Scientist: The target is an N-acetylmuramoyl-L-alanine amidase, or possibly one domain of it, and the design is an 87-residue minibinder.

Target sequence: MTRFMKTYAAALSAVICGTIAFSTNAAANESYTVEAGDSLWTIAVDEGVSVQDLQNLNGLSNDEIHPGTQLALPETITNEERDLLAQLVHAEAVGEPYAGKVAVATVVLNRVNDNDFPDSIRGVVYDVTPSGHYAFSPVLDDSIYAQADADSYQAVDEALAFEGQGQGSLFFYNPETAENNWNATRTETITIGSHVFSK

Starting binder: MSEDEKLSDEEIELFFGLLVNAIKRENPEKLRDIILVVLELLAKKGQSLESILEYFKEKFGNNENLKEAFEKVIKLFEEVAKEVEKQ

Co-folded model of the target and the binder:
């Protein structure tokens, strides 16, 4: 029994990697069993995936799910990317309302998907403008290296859950601390706390 | 400033999602914080609370997974809005 279970686990991993593994390591190789009280939104936040990707992967049109249903989980960002995004949110939005933290994370994710910006979270966070300045001041003053709080991580997971929905903001600034008014000339989308968000 | 534009459907859905998650996490301080932000935005945009609650009802009110959260969201919005009006 014990040797069989150890051999089974090791051999199953090796065999799965050789013959069965490609069927268990295909895209969306994790699943989630729906529990009572779940919604697609709460599952998406808990798993760090987007609601839209979860719907598309599982063929769901009306968001209704039932306990016991198995949902295939889409791919998502790495732990390193999640840590970095949460650190940026923490440094940019400490003391801001929770929805403002989510909006900061959303701006970064929108930039990743926009052709005018780098195509990775790391690329967007460490971006340098044509004028030679960091896009985000926490990179300049090293506050980006501080450990993010729990609300910043949760805000990242909420922003990931929302990813791929609608036309979102690409910029934000604090009008009381901004050194120039270029952001003030853009089409404003929403103001949360001390931040003005724009396209 | 574009103060006369309504919250978009996507923004409304995001805020509803934040509320649903805060309800599941049993986080009343976060719930109140999100509601206050929404009420402030509605006031700035000249948009009625009723219009947002009707959107929630139309979009989410018939989803069996969200029914209890929707009812709680409605009640909390009304309670917080009433408290703000006392000011």

Where does the binder sit?

Colleague: Its first two helices cover a largely nonpolar target patch that includes Pro97, Tyr98, Ala99, Val102, Phe162 and Ile190, bordered by the acidic Asp46, Asp151 and Glu158. A binder loop reaches target Ser39 and Ile65. All structures and outcomes here are computed, not measured.

Scientist: Each round is compared with the baseline, the best design so far. Binder Glu3 starts near the like-charged target Glu188. Should I worry that p.Glu3Asn might wreck binding?

Colleague: No, predicted binding is about the same, so the baseline stays. Asn3 makes no lasting contact, and any repulsion it relieves is probably minor.

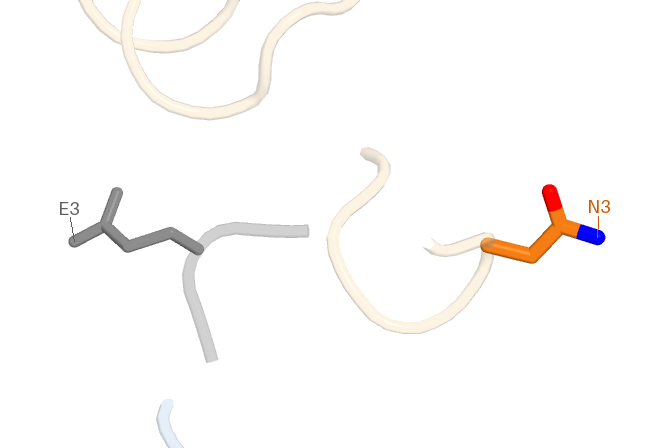
Close-up of p.Glu3Asn with the old binder laid onto the new pose, old side chain gray and new orange; target residues, otherwise blue, are too distant to appear. Only one of the repeated predictions is pictured each time, with dashes for its possible hydrogen bonds; the discussion ignores those that don't recur across predictions.

Scientist: Binder Gly17 only grazes target Trp41 and Glu158. Would I regret ordering p.Gly17Asn?

Colleague: No, predicted binding improves, and this becomes the baseline. Asn17 rests against target Trp41 and forms a backbone hydrogen bond with it, probably anchoring helix 1 where glycine offers little. Binder Glu11 also gains a hydrogen bond to target Gln167, though some packing elsewhere is lost.

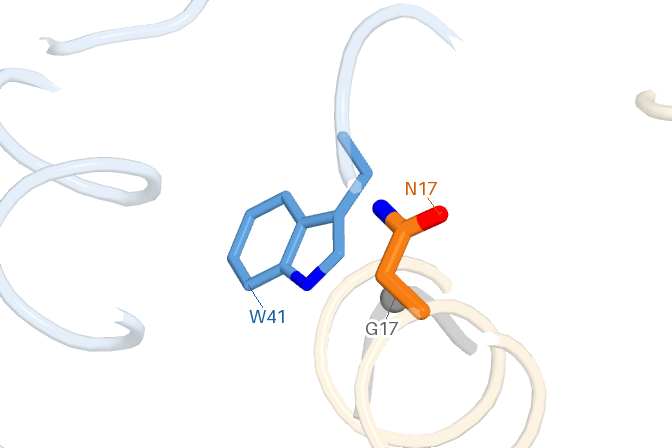
The p.Gly17Asn edit beside target Trp41.

Scientist: In this baseline, binder Glu3 has no stable partner. Could p.Glu3Asp give a tighter hold?

Colleague: No, the modelled hold stays similar, and the edit is dropped. Asp3 finds no partner either, which suggests this loop position contributes little.

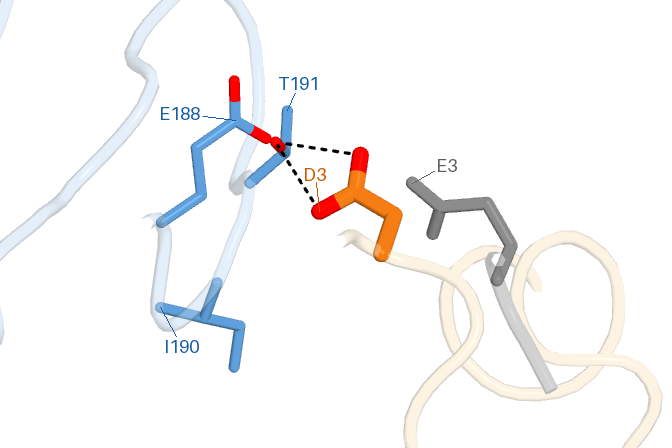
The p.Glu3Asp edit with target Glu188, Ile190 and Thr191.

Scientist: Binder Leu14 lies against target Trp41 and Phe162, Asn21 hydrogen-bonds to target Glu158, and Asn65 to the target backbone at Asp38 and Ile65. Is p.Leu14Ile/p.Asn21Arg/p.Asn65Val an improvement or a regression?

Colleague: A large predicted regression, with no reliable placement of the binder. Valine cannot make side-chain hydrogen bonds, which may matter, but the edits cannot be separated.

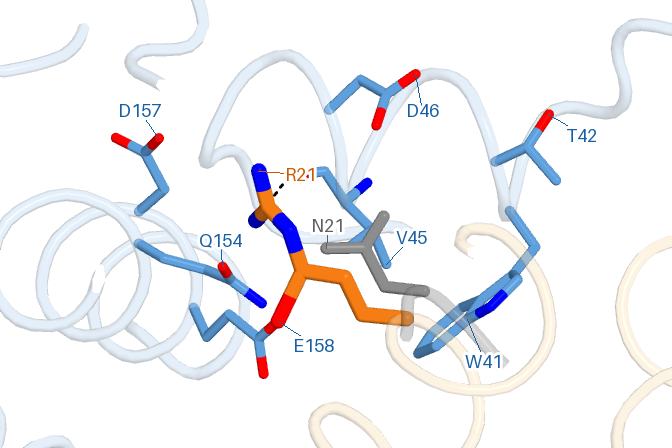
The p.Asn21Arg edit with target Asp46, Asp157 and Glu158.

Scientist: How does p.Leu14Ile/p.Leu18Phe/p.Val20Thr affect recognition? Binder Leu14 has those same aromatic neighbours, Leu18 nestles against target Ala99, Val102 and Glu158, and Val20 brushes target Ser39 and Thr42.

Colleague: Predicted recognition suffers badly, and no convincing complex forms. Phenylalanine may fit poorly in leucine's space, although the other edits could contribute.

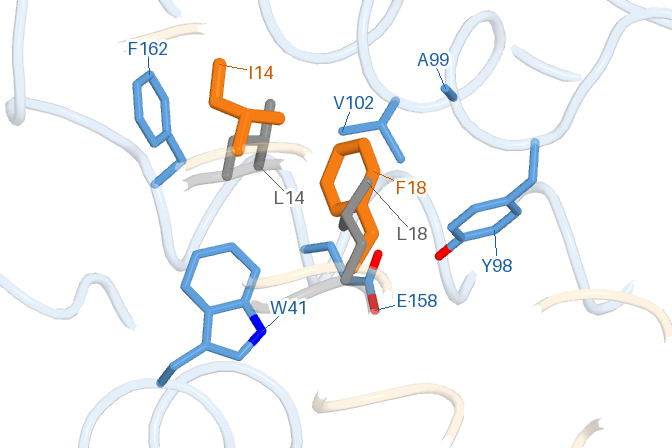
The p.Leu18Phe/p.Leu14Ile edits with target Trp41, Ala99, Val102 and Phe162.

Scientist: Binder Glu11 and Asn21 hydrogen-bond to target Gln167 and Glu158, respectively. Binder Lys30 touches target Tyr98, salt-bridges to Asp151 and hydrogen-bonds to Gln154. Is p.Glu11Gln/p.Asn21Tyr/p.Lys30Pro stronger or weaker than the baseline?

Colleague: Much weaker, by prediction. Gln11 merely skims target Ile190, while Tyr21 spreads over target Thr42, Val45, Asp46, Gln154 and Glu158 and hydrogen-bonds to Asp46. Pro30 keeps only target Tyr98. Losing lysine's polar contacts and putting proline in a helix is a plausible cause, though not an isolated one.

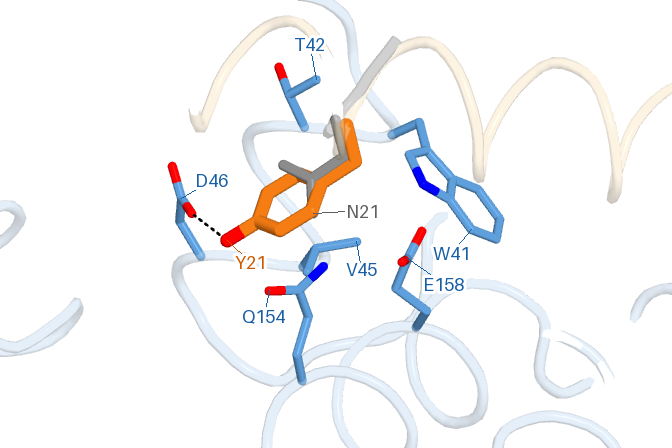
The p.Asn21Tyr edit with target Thr42, Val45, Asp46 and Glu158.

Scientist: Binder Lys24 salt-bridges to target Asp38 and Asp46 and touches Thr42. Binder Arg25 pairs with target Asp46 and touches Gln154, while binder Phe60 has no regular contact. Should I worry about p.Lys24Met/p.Arg25Tyr/p.Phe60Leu?

Colleague: Yes, binding is predicted to worsen sharply. Met24 retains target Thr42 and Tyr25 hydrogen-bonds to target Asp46, but their salt bridges are gone. This acidic edge probably prefers some positive charge. Leu60 still lacks a target partner, though it could affect the fold.

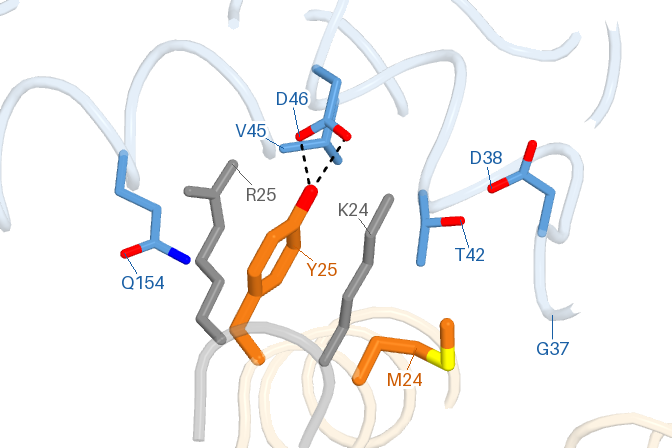
The p.Lys24Met/p.Arg25Tyr edits with target Asp38, Thr42 and Asp46.

Scientist: Would I regret ordering p.Leu18Ile/p.Val20Trp/p.Asp33Ser? Binder Leu18 sits by target Ala99 and Val102, and Val20 grazes target Ser39 and Thr42. Binder Asp33 touches target Pro97 and hydrogen-bonds to the Tyr98 backbone.

Colleague: Probably, as predicted binding is far worse. There is no trustworthy arrangement to inspect, but altered leucine packing, tryptophan's bulk or serine's shorter reach could each be responsible.

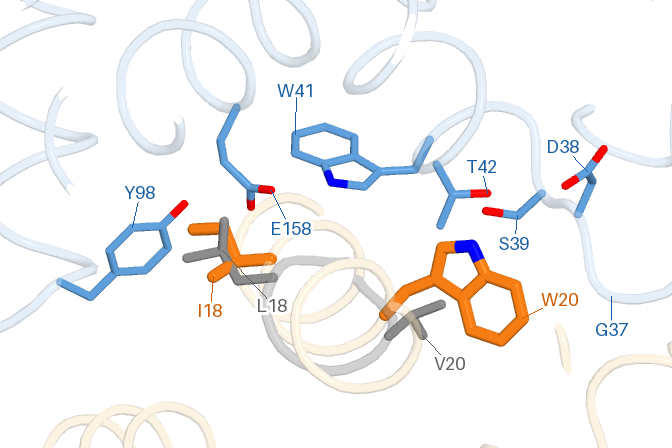
The p.Leu18Ile/p.Val20Trp edits laid onto the earlier pose, with target Ser39, Trp41, Thr42 and Glu158.

Scientist: Binder Asn21 hydrogen-bonds to target Glu158. Could p.Asn21Gln tighten the hold?

Colleague: No, the computed hold is looser. Gln21 touches target Thr42, Val45 and Glu158, and its hydrogen bond moves to Asp46. The longer amide may give up the original bond without adding enough packing to compensate.

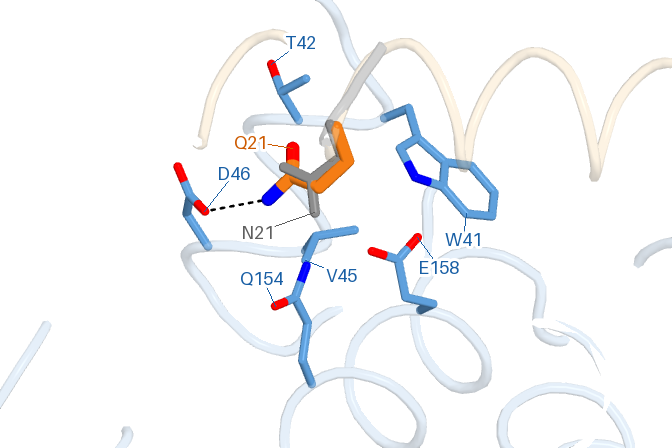
The p.Asn21Gln edit with target Thr42, Val45, Asp46 and Glu158.

Scientist: Binder Glu13 has no settled contact, whereas Asp33 and Asn65 both hydrogen-bond to the target backbone. Is p.Glu13Asp/p.Asp33Gly/p.Asn65Leu an improvement or a regression?

Colleague: A large regression in the prediction. Neither Asp13 nor Gly33 engages the target, and Leu65 only leans on target Ile65. The lost hydrogen bonds probably matter, and glycine may loosen helix 2, but no single edit can be blamed.

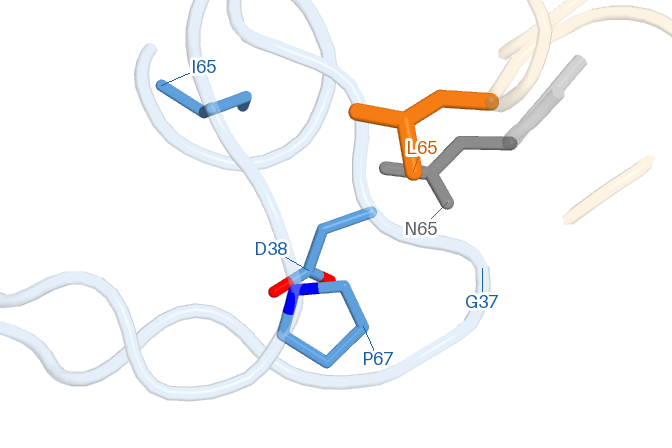
The p.Asn65Leu edit with target Asp38, Ile65 and Pro67.

Scientist: Returning to binder Asn21 and its bond to target Glu158, what does p.Asn21Asp do to recognition?

Colleague: Recognition is predicted to suffer greatly, leaving no dependable pose. Aspartate is about asparagine's size, so the likely problem is its negative charge near target Glu158.

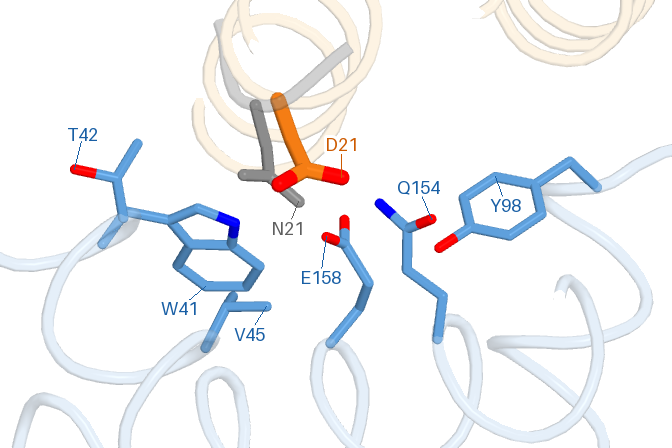
The p.Asn21Asp edit laid onto the earlier pose, with target Val45, Gln154 and Glu158.

Scientist: Binder Leu18 contacts target Ala99, Val102 and Glu158. Does p.Leu18Tyr make a stronger binder or a weaker one?

Colleague: A far weaker one is predicted, and its placement is uncertain. This edit stands alone, suggesting that a large ring with a hydroxyl suits this mostly nonpolar spot poorly.

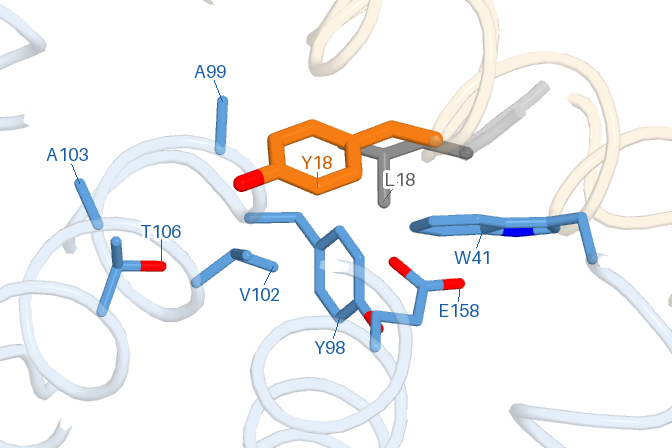
The p.Leu18Tyr edit with target Ala99, Val102 and Glu158.

Scientist: Binder Glu11 hydrogen-bonds to target Gln167, while binder Leu19 and Phe60 have no consistent target contacts. Should I fear for binding with p.Glu11Gln/p.Leu19Arg/p.Phe60Tyr?

Colleague: Yes, it is expected to worsen severely. With no credible pose, contacts cannot explain why. Replacing nonpolar Leu19 with a charge might disturb the binder's own packing.

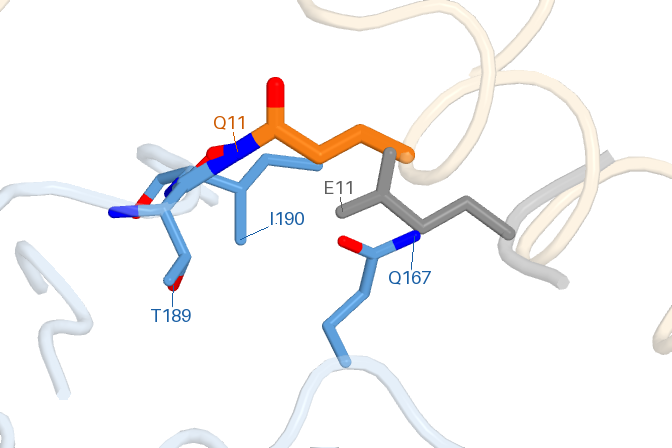
The p.Glu11Gln edit with target Gln167, Thr189 and Ile190.

Scientist: Binder Leu14 touches target Trp41 and Phe162, Lys24 pairs with target Asp38 and Asp46, and Asn65 bonds to the target backbone. Is p.Leu14Trp/p.Lys24His/p.Asn65Tyr an order I'd regret?

Colleague: Probably, since modelled binding gets worse. The binder shifts, and Trp14 reaches target Ala99, Val102, Ala103, Phe162 and Ile192. His24 keeps only target Thr42, and Tyr65 makes glancing contacts. The added packing apparently fails to repay the lost polar bonds. The baseline still carries only p.Gly17Asn.

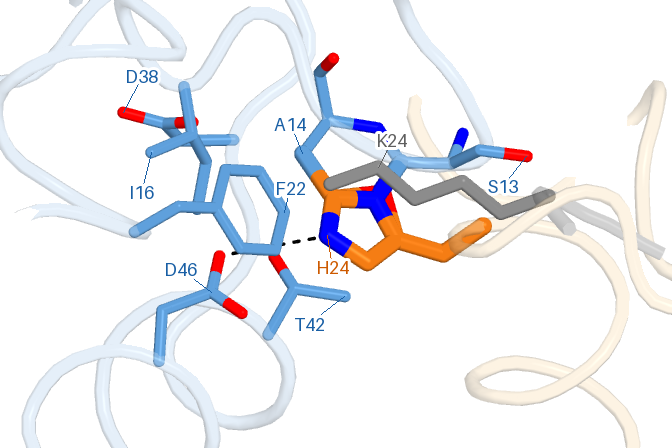
The p.Lys24His edit with target Asp38, Thr42 and Asp46.

Scientist: Binder Ser8 grazes target Gln167, Asn21 bonds to target Glu158, and Val37 rests on target Pro97 and Ile192. Could p.Ser8Thr/p.Asn21Tyr/p.Val37Thr give a tighter hold?

Colleague: Yes, the predicted hold is tighter, and all three edits enter the baseline. Thr8 settles against target Gln167. Tyr21 covers target Thr42, Val45, Asp46, Gln154 and Glu158, hydrogen-bonding to Asp46. Thr37 makes only light contact, and binder Arg25 loses its salt bridge. The ring's broad coverage may drive the gain, but it is never tested alone, and it makes the same contacts in the much poorer variant containing p.Lys30Pro.

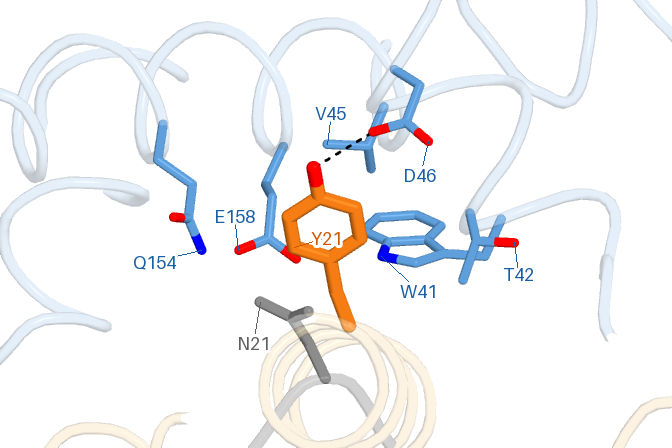
The p.Asn21Tyr edit with target Thr42, Val45, Asp46, Gln154 and Glu158.

Scientist: Binder Glu11 now just brushes target Gln167, Thr189 and Ile190. Binder Asn27 has no fixed partner, and Asn62 skims target Glu64. Is p.Glu11Leu/p.Asn27Phe/p.Asn62His an improvement or a regression?

Colleague: A large computed regression. None of the new side chains gains a firm contact, and the binder shifts. Binder Tyr21 loses its packing against target Asp46, and binder Asn65 loses target Ser39 and the bond to Ile65. The harm may be indirect, perhaps through altered loop shapes.

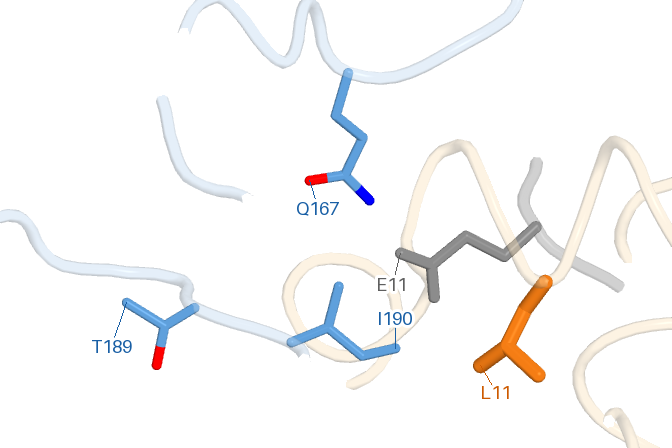
The p.Glu11Leu edit with target Gln167, Thr189 and Ile190.

Scientist: Binder Glu3 lies near target Glu188 in this baseline. How does p.Glu3Asn affect recognition here?

Colleague: Predicted recognition is essentially the same, so Glu3 stays. Asn3 again makes no lasting contact, suggesting that the neighbouring charges cost little.

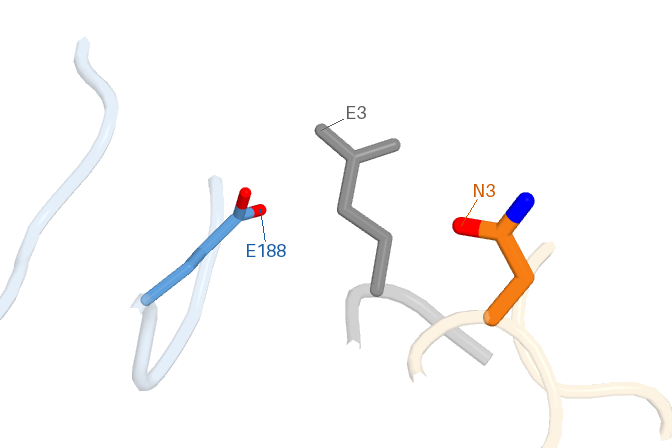
The p.Glu3Asn edit with target Glu188.

Scientist: Which design is best overall?

Colleague: The one carrying p.Ser8Thr/p.Gly17Asn/p.Asn21Tyr/p.Val37Thr. It is predicted to bind better than the start, with a confidently modelled interface.

Final binder: MSEDEKLTDEEIELFFNLLVYAIKRENPEKLRDIILTVLELLAKKGQSLESILEYFKEKFGNNENLKEAFEKVIKLFEEVAKEVEKQ

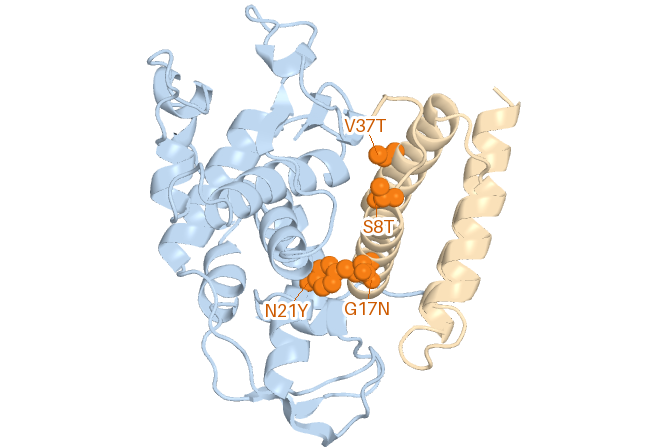
The whole final complex, target pale blue and binder pale orange, with side chains that differ from the start as orange spheres.

Scientist: So what does this target want from a binder?

Colleague: The predictions favor a nonpolar centre with well-matched polar edges. In the centre, they favor keeping binder Leu14 against target Trp41 and Phe162, and especially Leu18 against target Ala99 and Val102. Binder Asn17, on target Trp41, is the only gain traced to a single edit. At binder position 21, tyrosine does best alongside Thr8 and Thr37, while asparagine beats glutamine and aspartate.

At the edges, they favor positive binder Lys24 and Lys30 facing target Asp46 and Asp151, and binder Asp33 and Asn65 hydrogen-bonding to the target backbone, although that evidence comes from combined edits. Binder position 3 seems indifferent to the changes tried. The clearest things to avoid are negative charge at binder position 21 and tyrosine at 18. Less certainly, the predictions also disfavor proline or glycine in helix 2, and trading salt bridges or hydrogen bonds for nonpolar bulk.